Designing a minibinder against 8-oxo-dGTP diphosphatase

Our target is an 8-oxo-dGTP diphosphatase from Bacillota: MDRSEKTVLTNMCMIYDDDGNVLVQDRRDSDWGGITFPGGHVEKGESFTDAVIREVYEETGLTIEIPQICGLKQWPEDDGSRYIVLFYKTSHFAGELKSSEEGEVYWTKLSRLKELPLARGMELMLRVFLEDEVSEYYIYEEDGEWKHVLK

Our starting binder has 73 residues: SRGLYNPPPDDPDYQEFLRLLAEARELNQRNGGRMTPESRELDRKLDEVEDRMLAKAKERGEIDDDYKDWRFR

A model of the two together, with the target as the first chain:
């Protein structure tokens, strides 16, 4: 039995400091706009760690070290592929912030995120980032309805 | 979830907090996310109103004295 499947691999990184700040991206995308964390696609053949370091640099100007995987989000797409977002966090960063065309990046207090206009799905993704016992945000379709589950 | 205090919607400090937060977001959109004297002032005002809300909630018994939010201070 062939157990391979088509996948789209992406990442997202919570960068934080000792004062309760996290780096957010205020996305301008009309389909998925609002407050989220930086991230992007894993290139073909690319290390997952190298990908998240590269994407953070491209989106924010920061060089991060020791990104630690803390969970993931995954769902099926209409074309049969499985979409996977690998979640990382790190407090090890250096450099000068530089926003990208995808949206402004800036520091804000983690405690304020619940009151910001979050990108769709970010409320549940935050639980994966922040709660050690939550590892997965799983989305699937059942009877024409999209179901959202944390594991 | 246990770490989150939700003030009454019509609390004047909560309304001021929401206004300041929206103002900070608009400022960041205009200045490309750069830290400016205006950004620092809004941050200071946000800290002040947040501290007032938590102190008031503790005095009223709405949260415990050892209450923590996401900042974990």
């Amino acid at each position: 039995m062939d157990r391979s499947e088509k996948t789209v691999l992406t990442n997202m990184c919570m960068i934080y400091d000792d004062d309760g700040n996290v780096l957010v991206q205020d996305r301008r995308d009309s389909d998925w706009g609002g407050i989220t964390f930086p991230g992007g696609h894993v290139e073909k053949g690319e290390s997952f760690t190298d990908a998240v370091i590269r994407e953070v640099y491209e989106e924010t100007g920061l060089t991060i070290e020791i990104p630690q995987i803390c969970g993931l989000k995954q769902w099926p797409e209409d074309d049969g592929s499985r979409y996977i977002v690998l979640f990382y966090k790190t407090s090890h960063f250096a450099g000068e912030l530089k926003s990208s065309e995808e949206g402004e990046v800036y520091w804000t207090k983690l405690s304020r995120l619940k009151e910001l206009p979050l990108a769709r799905g970010m409320e549940l993704m935050l639980r994966v980032f922040l709660e050690d016992e939550v590892s997965e945000y799983y989305i699937y379709e059942e009877d024409g309805e999209w179901k959202h589950v944390l594991k | 979830s246990r770490g989150l205090y939700n003030p009454p919607p019509d609390d004047p400090d909560y309304q001021e907090f929401l206004r300041l937060l929206a103002e900070a977001r608009e400022l960041n959109q205009r200045n490309g996310g750069r830290m400016t004297p205006e950004s620092r002032e809004l941050d200071r005002k946000l800290d002040e109103v947040e501290d007032r809300m938590l102190a008031k909630a503790k005095e009223r018994g709405e949260i415990d004295d050892d209450y923590k939010d996401w900042r974990f201070r």

The site centers on a helical stretch of the target bearing R112, K114 and E115, and extends to D26, Y106 and neighboring strands and loops. The binder meets it with two helices and both ends of its chain. All the structures and effects on binding we will discuss come from computation, not experiment. Substitutions are always in the binder, and each candidate is built on and compared with the running best.

Candidate 1. We begin with L4F, which is predicted to be helpful. In the N-terminal loop, leucine and phenylalanine both rest against target K114, and the broad ring may cover more of the lysine's hydrocarbon stem. Elsewhere, binder W70 gains contact with target E131, while binder R71 leaves target S111. We keep F4.

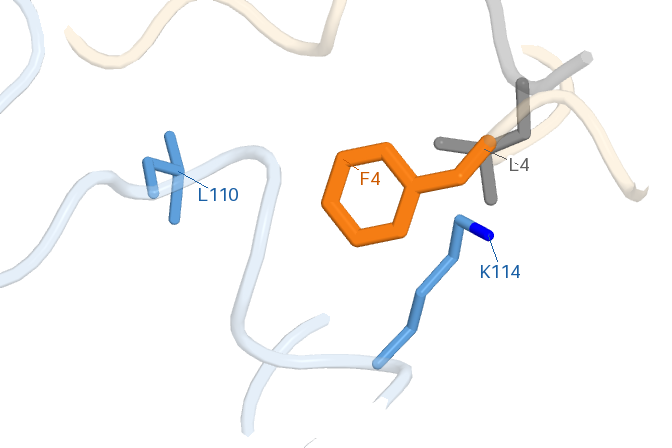
L4F near target L110 and K114, with the old side chain in gray, the new one in orange and target residues in blue. Here and below, any dashes link polar atoms that lie close in one sampled model; the text goes by what most predictions agree on, which may be fewer bonds.

Candidate 2. For N6K, in the same loop, the predicted effect is strongly negative. The asparagine only grazes target K114, yet with lysine there the binder has no reliable placement. So faint a contact does not explain the loss.

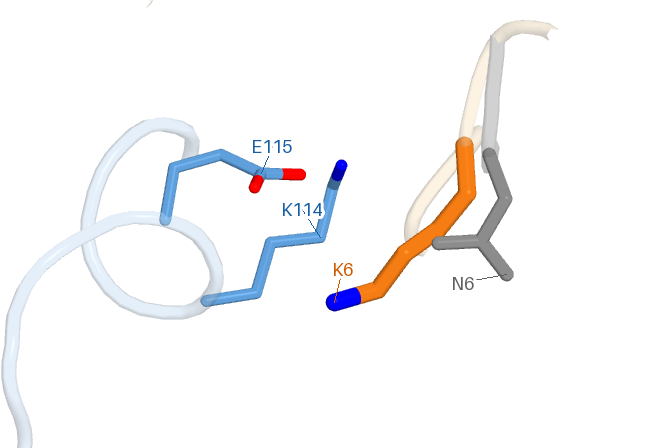
N6K overlaid on the earlier pose, beside target K114 and E115.

Candidate 3. Together, R25Y, N28D and D47V are predicted to be very harmful, and no convincing complex forms. In the first helix, R25 had a salt bridge to target D26, and N28 lay against target Y106. In the second, D47 paired with target R112. Losing those charge pairs is a plausible cause, but we cannot divide the blame.

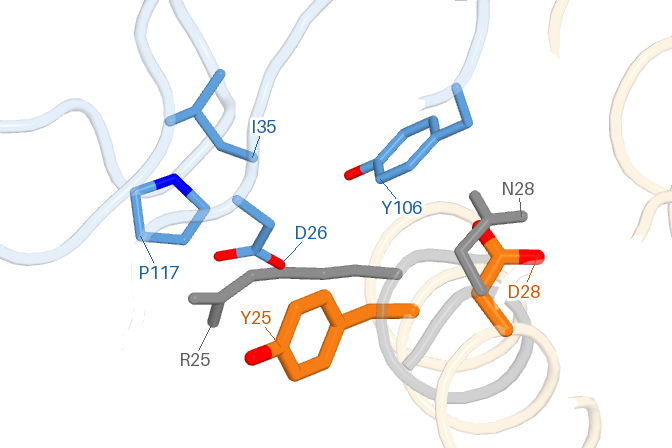
R25Y and N28D overlaid on the earlier pose, with target D26, I35, Y106 and P117.

Candidate 4. D43N has a large negative predicted effect. This second-helix aspartate forms a salt bridge with target R112, and the variant has no dependable pose. Asparagine is almost the same shape but neutral, which suggests that the charge matters.

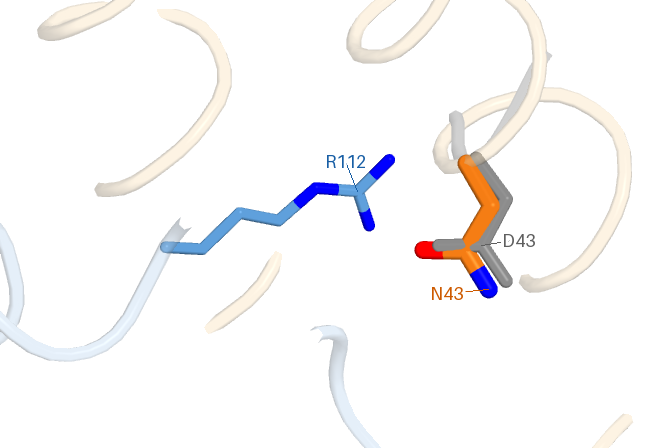
D43N overlaid on the earlier pose, facing target R112.

Candidate 5. Next come L46Q and R71E, predicted to be very harmful as a pair. L46 sits against target R112, while R71, in the C-terminal loop, just brushes target L130. The model can no longer place the binder with confidence. Polar glutamine may be a poor cover for the arginine's stem, though neither change is isolated here.

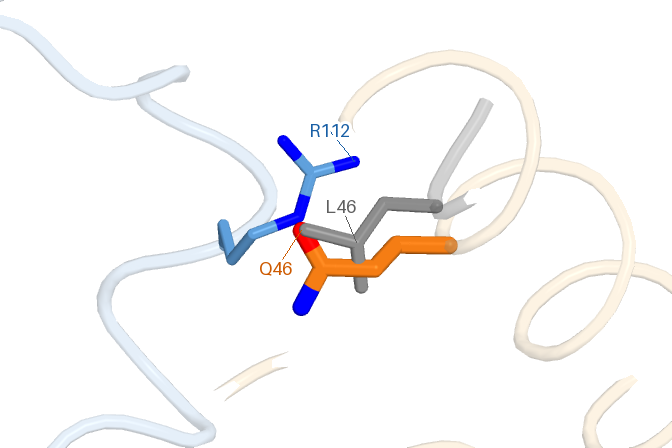
L46Q beside target R112.

Candidate 6. With E50L, the predicted effect is again strongly negative, and the binding mode becomes uncertain. From the second helix, the glutamate both lies along target R112 and pairs with its charge. Leucine could supply only the packing, so the salt bridge is probably what is missed.

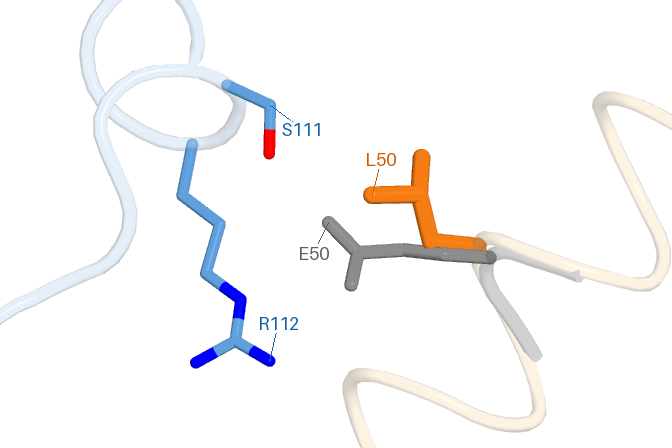
E50L overlaid on the earlier pose, near target S111 and R112.

Candidate 7. Combining F4L with R25M is predicted to be very harmful, leaving no trustworthy pose. F4L merely restores the starting residue against target K114, so suspicion falls on R25M. Methionine might still reach target P117, as the arginine does, but it cannot form the salt bridge to target D26.

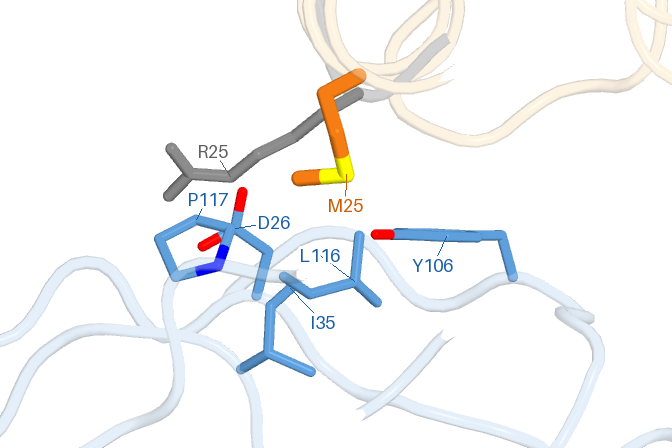
R25M among target D26, I35, Y106, L116 and P117.

Candidate 8. W70Y and F72P, both in the C-terminal loop, have a negative predicted effect. Position 70 stays on target L130 but trades E131 for K114. Where F72 covered target M14, Y16, G20 and L110, proline retains only L110, and binder D69 also loses target S111. The thinner packing may explain the decline of this pair.

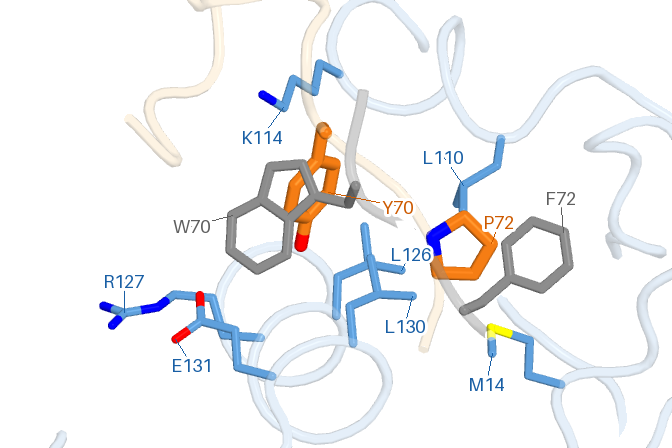
W70Y and F72P, with target M14, L110, K114, L130 and E131.

Candidate 9. The trio Y5I, N6F and R73F is predicted to be very harmful, with no credible complex. Before the change, Y5 has a backbone hydrogen bond to target K114, N6 scarcely reaches that lysine, and the terminal R73 pairs with target D18. Phenylalanine cannot replace that salt bridge, but any of these substitutions could be responsible.

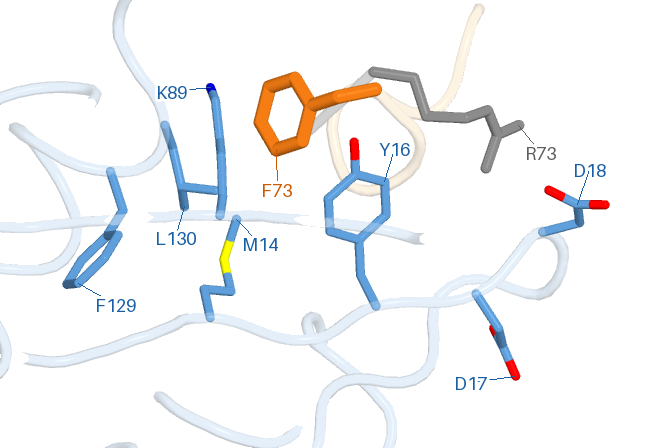
R73F near target Y16, D17, D18 and K89.

Candidate 10. For S1A, Y5F and L46M, the predicted effect is negative. Position 1 makes no lasting contact either way, and methionine takes over leucine's place on target R112. F5 lies against target K114 and E115 without the earlier backbone hydrogen bond. The binder shifts, and its Y14 and L18 lose target E115, which may outweigh the contacts gained elsewhere.

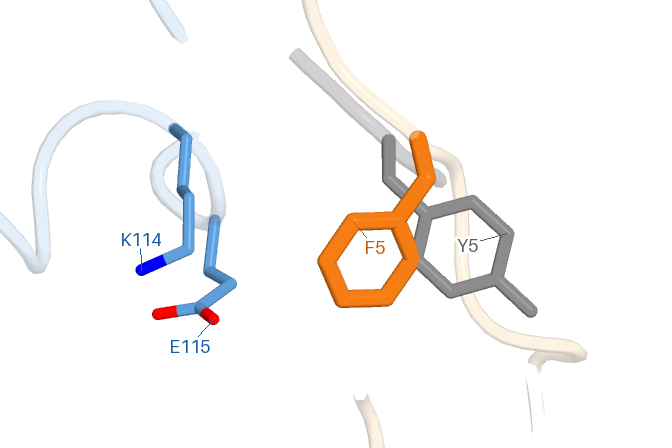
Y5F by target K114 and E115, with the old binder overlaid on the new pose.

Candidate 11. L46Y alone is predicted to be very harmful. The leucine's packing on target R112 gives way to an unresolved pose. Perhaps a rigid, bulky ring does not fit among the binder's acidic side chains around that arginine.

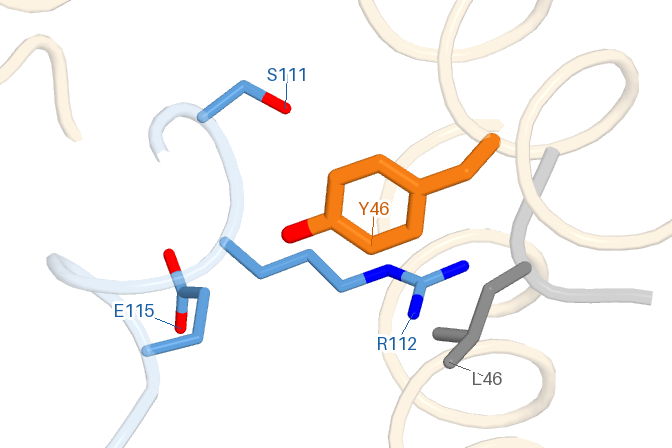
L46Y near target S111, R112 and E115.

Candidate 12. Now take Q29L with F72P, where the predicted effect is positive. In the first helix, Q29's hydrogen bond to target D26 is replaced by leucine packing on target D26 and E104. This time proline holds target M14 and Y16 as well as L110, and binder W70 gains a hydrogen bond to the backbone of target L130. Proline evidently can fit here, though the credit is shared. We carry both forward.

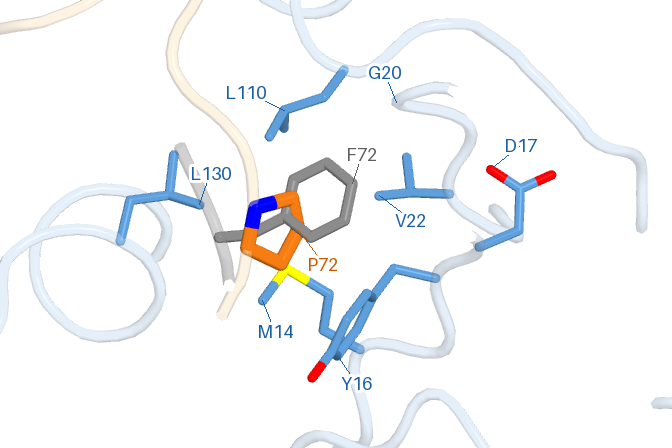
F72P among target M14, Y16, G20, V22 and L110.

Candidate 13. Returning to position 46, L46V has a strongly negative predicted effect. The shorter valine hardly reaches target R112, and binder D43 loses its salt bridge to the same residue. We can infer that this position needs enough length to support the arginine.

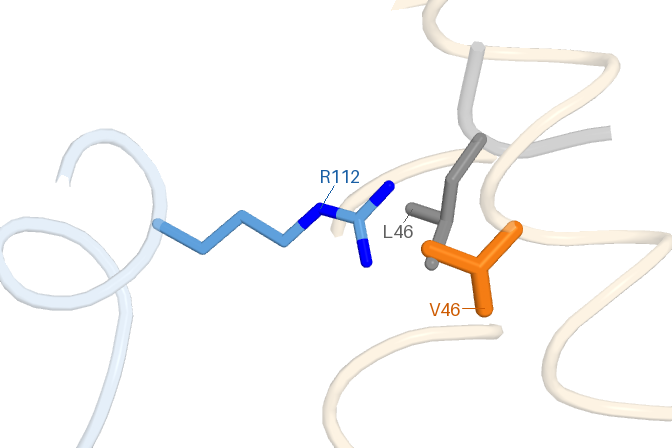
L46V opposite target R112.

Candidate 14. On its own, R71E is predicted to be helpful. The arginine lay against target D19, whereas glutamate only skims target L110, so its direct contacts do not explain the gain. The loop may settle better, since binder P72 adds target G20 and V22, and binder W70 regains target E131. E71 joins the running best. In hindsight, L46Q looks the likelier problem in candidate 5, although the background differs.

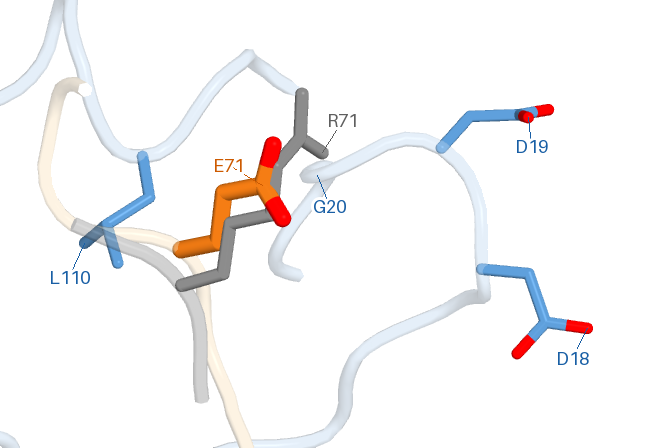
R71E near target D18, D19, G20 and L110.

Candidate 15. N6K, L46M and W70Y together have a positive predicted effect. K6 now rests on target K114 and forms a salt bridge with target E115. M46 preserves the packing on target R112, while Y70 keeps target L130 and E131 and adds a hydrogen bond to the latter. Binder R25 also gains a hydrogen bond to target Y106. Each substitution appeared earlier in an unfavorable candidate, so context seems to matter. All three stay, with none singled out.

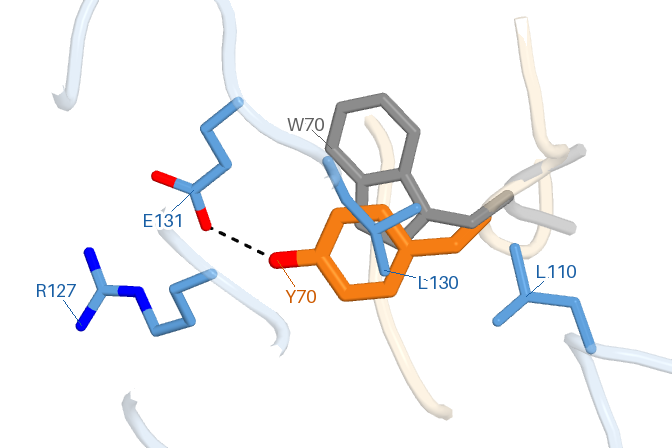
W70Y with target L110, R127, L130 and E131.

Candidate 16. K6L, L21F and M35F are predicted to be harmless, with essentially no net change. L6 gives up the salt bridge but packs on target E115, L116 and P117. In the first helix, position 21 turns from target R112 and E115 toward target W32, I35, Y106, T108 and L116. Loop residue F35, like methionine, touches target N21 and W107. Gains and losses may cancel, and the running best stands.

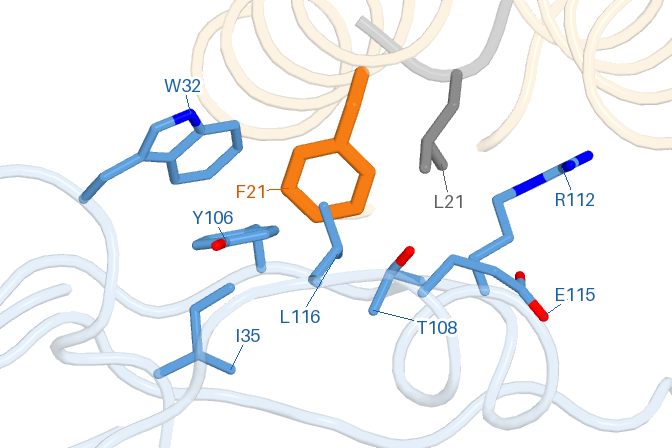
L21F among target W32, I35, Y106, T108, R112, E115 and L116.

Candidate 17. For D43N with K58R, the predicted effect is strongly negative. Position 58, in the second helix, has no stable target contact before or after. N43 still hydrogen bonds to target R112, but the salt bridge is gone, and binder Y5 and R25 lose their hydrogen bonds to target K114 and Y106. As in candidate 4, a neutral amide seems a poor substitute for the charge.

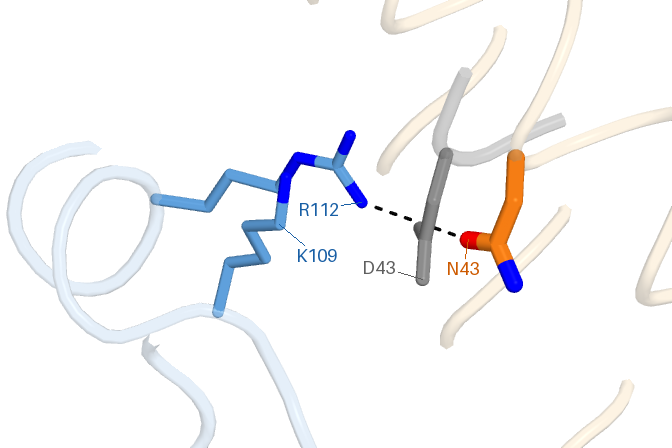
D43N beside target K109 and R112.

Candidate 18. R25Y by itself is predicted to be very harmful, and the complex has no secure pose. The arginine pairs with target D26 while packing against and hydrogen bonding to target Y106. Tyrosine offers a ring and a hydroxyl but, like methionine earlier, lacks the positive charge that this spot appears to need.

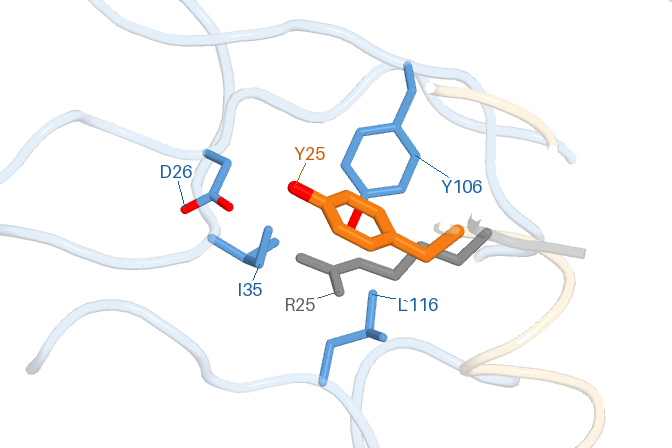
R25Y overlaid on the earlier pose, with target D26, I35, Y106 and L116.

The best design overall is candidate 15, which carries L4F, N6K, Q29L, L46M, W70Y, R71E and F72P. It is predicted to be far better than the start, with a confidently modelled interface. Its sequence is: SRGFYKPPPDDPDYQEFLRLLAEARELNLRNGGRMTPESRELDRKMDEVEDRMLAKAKERGEIDDDYKDYEPR

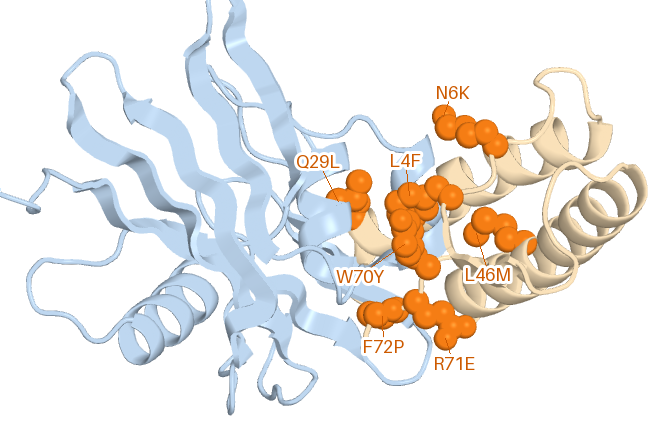
The final complex, with the target in pale blue, the binder in pale orange and side chains that differ from the start as orange spheres.

So what does this target want? Above all, the predictions favor surrounding target R112 with acidic binder residues, D43, D47 and E50, alongside a leucine or methionine at 46. They also favor arginine at binder position 25, reaching target D26 and Y106. The evidence for D47 is less direct, since it is never changed alone.

Around those anchors, the favored binder places F4 and the backbone of Y5 against target K114, and K6, Y14, F17, L18 and L21 around target E115. Positions 6 and 21 appear to accept hydrophobic alternatives, at least in combination. Binder L29 packs on target E104 and Y106. At the C-terminus, the model favors E71, with an aromatic residue at 70 on target L130 and E131, and P72 on target M14, Y16, V22 and L110.

The predictions argue against removing the charge at binder positions 25, 43 or 50, and against short, aromatic or, less certainly, polar side chains at 46. Substitutions in the terminal loops are best judged in context, because their predicted effects can depend on the rest of the binder.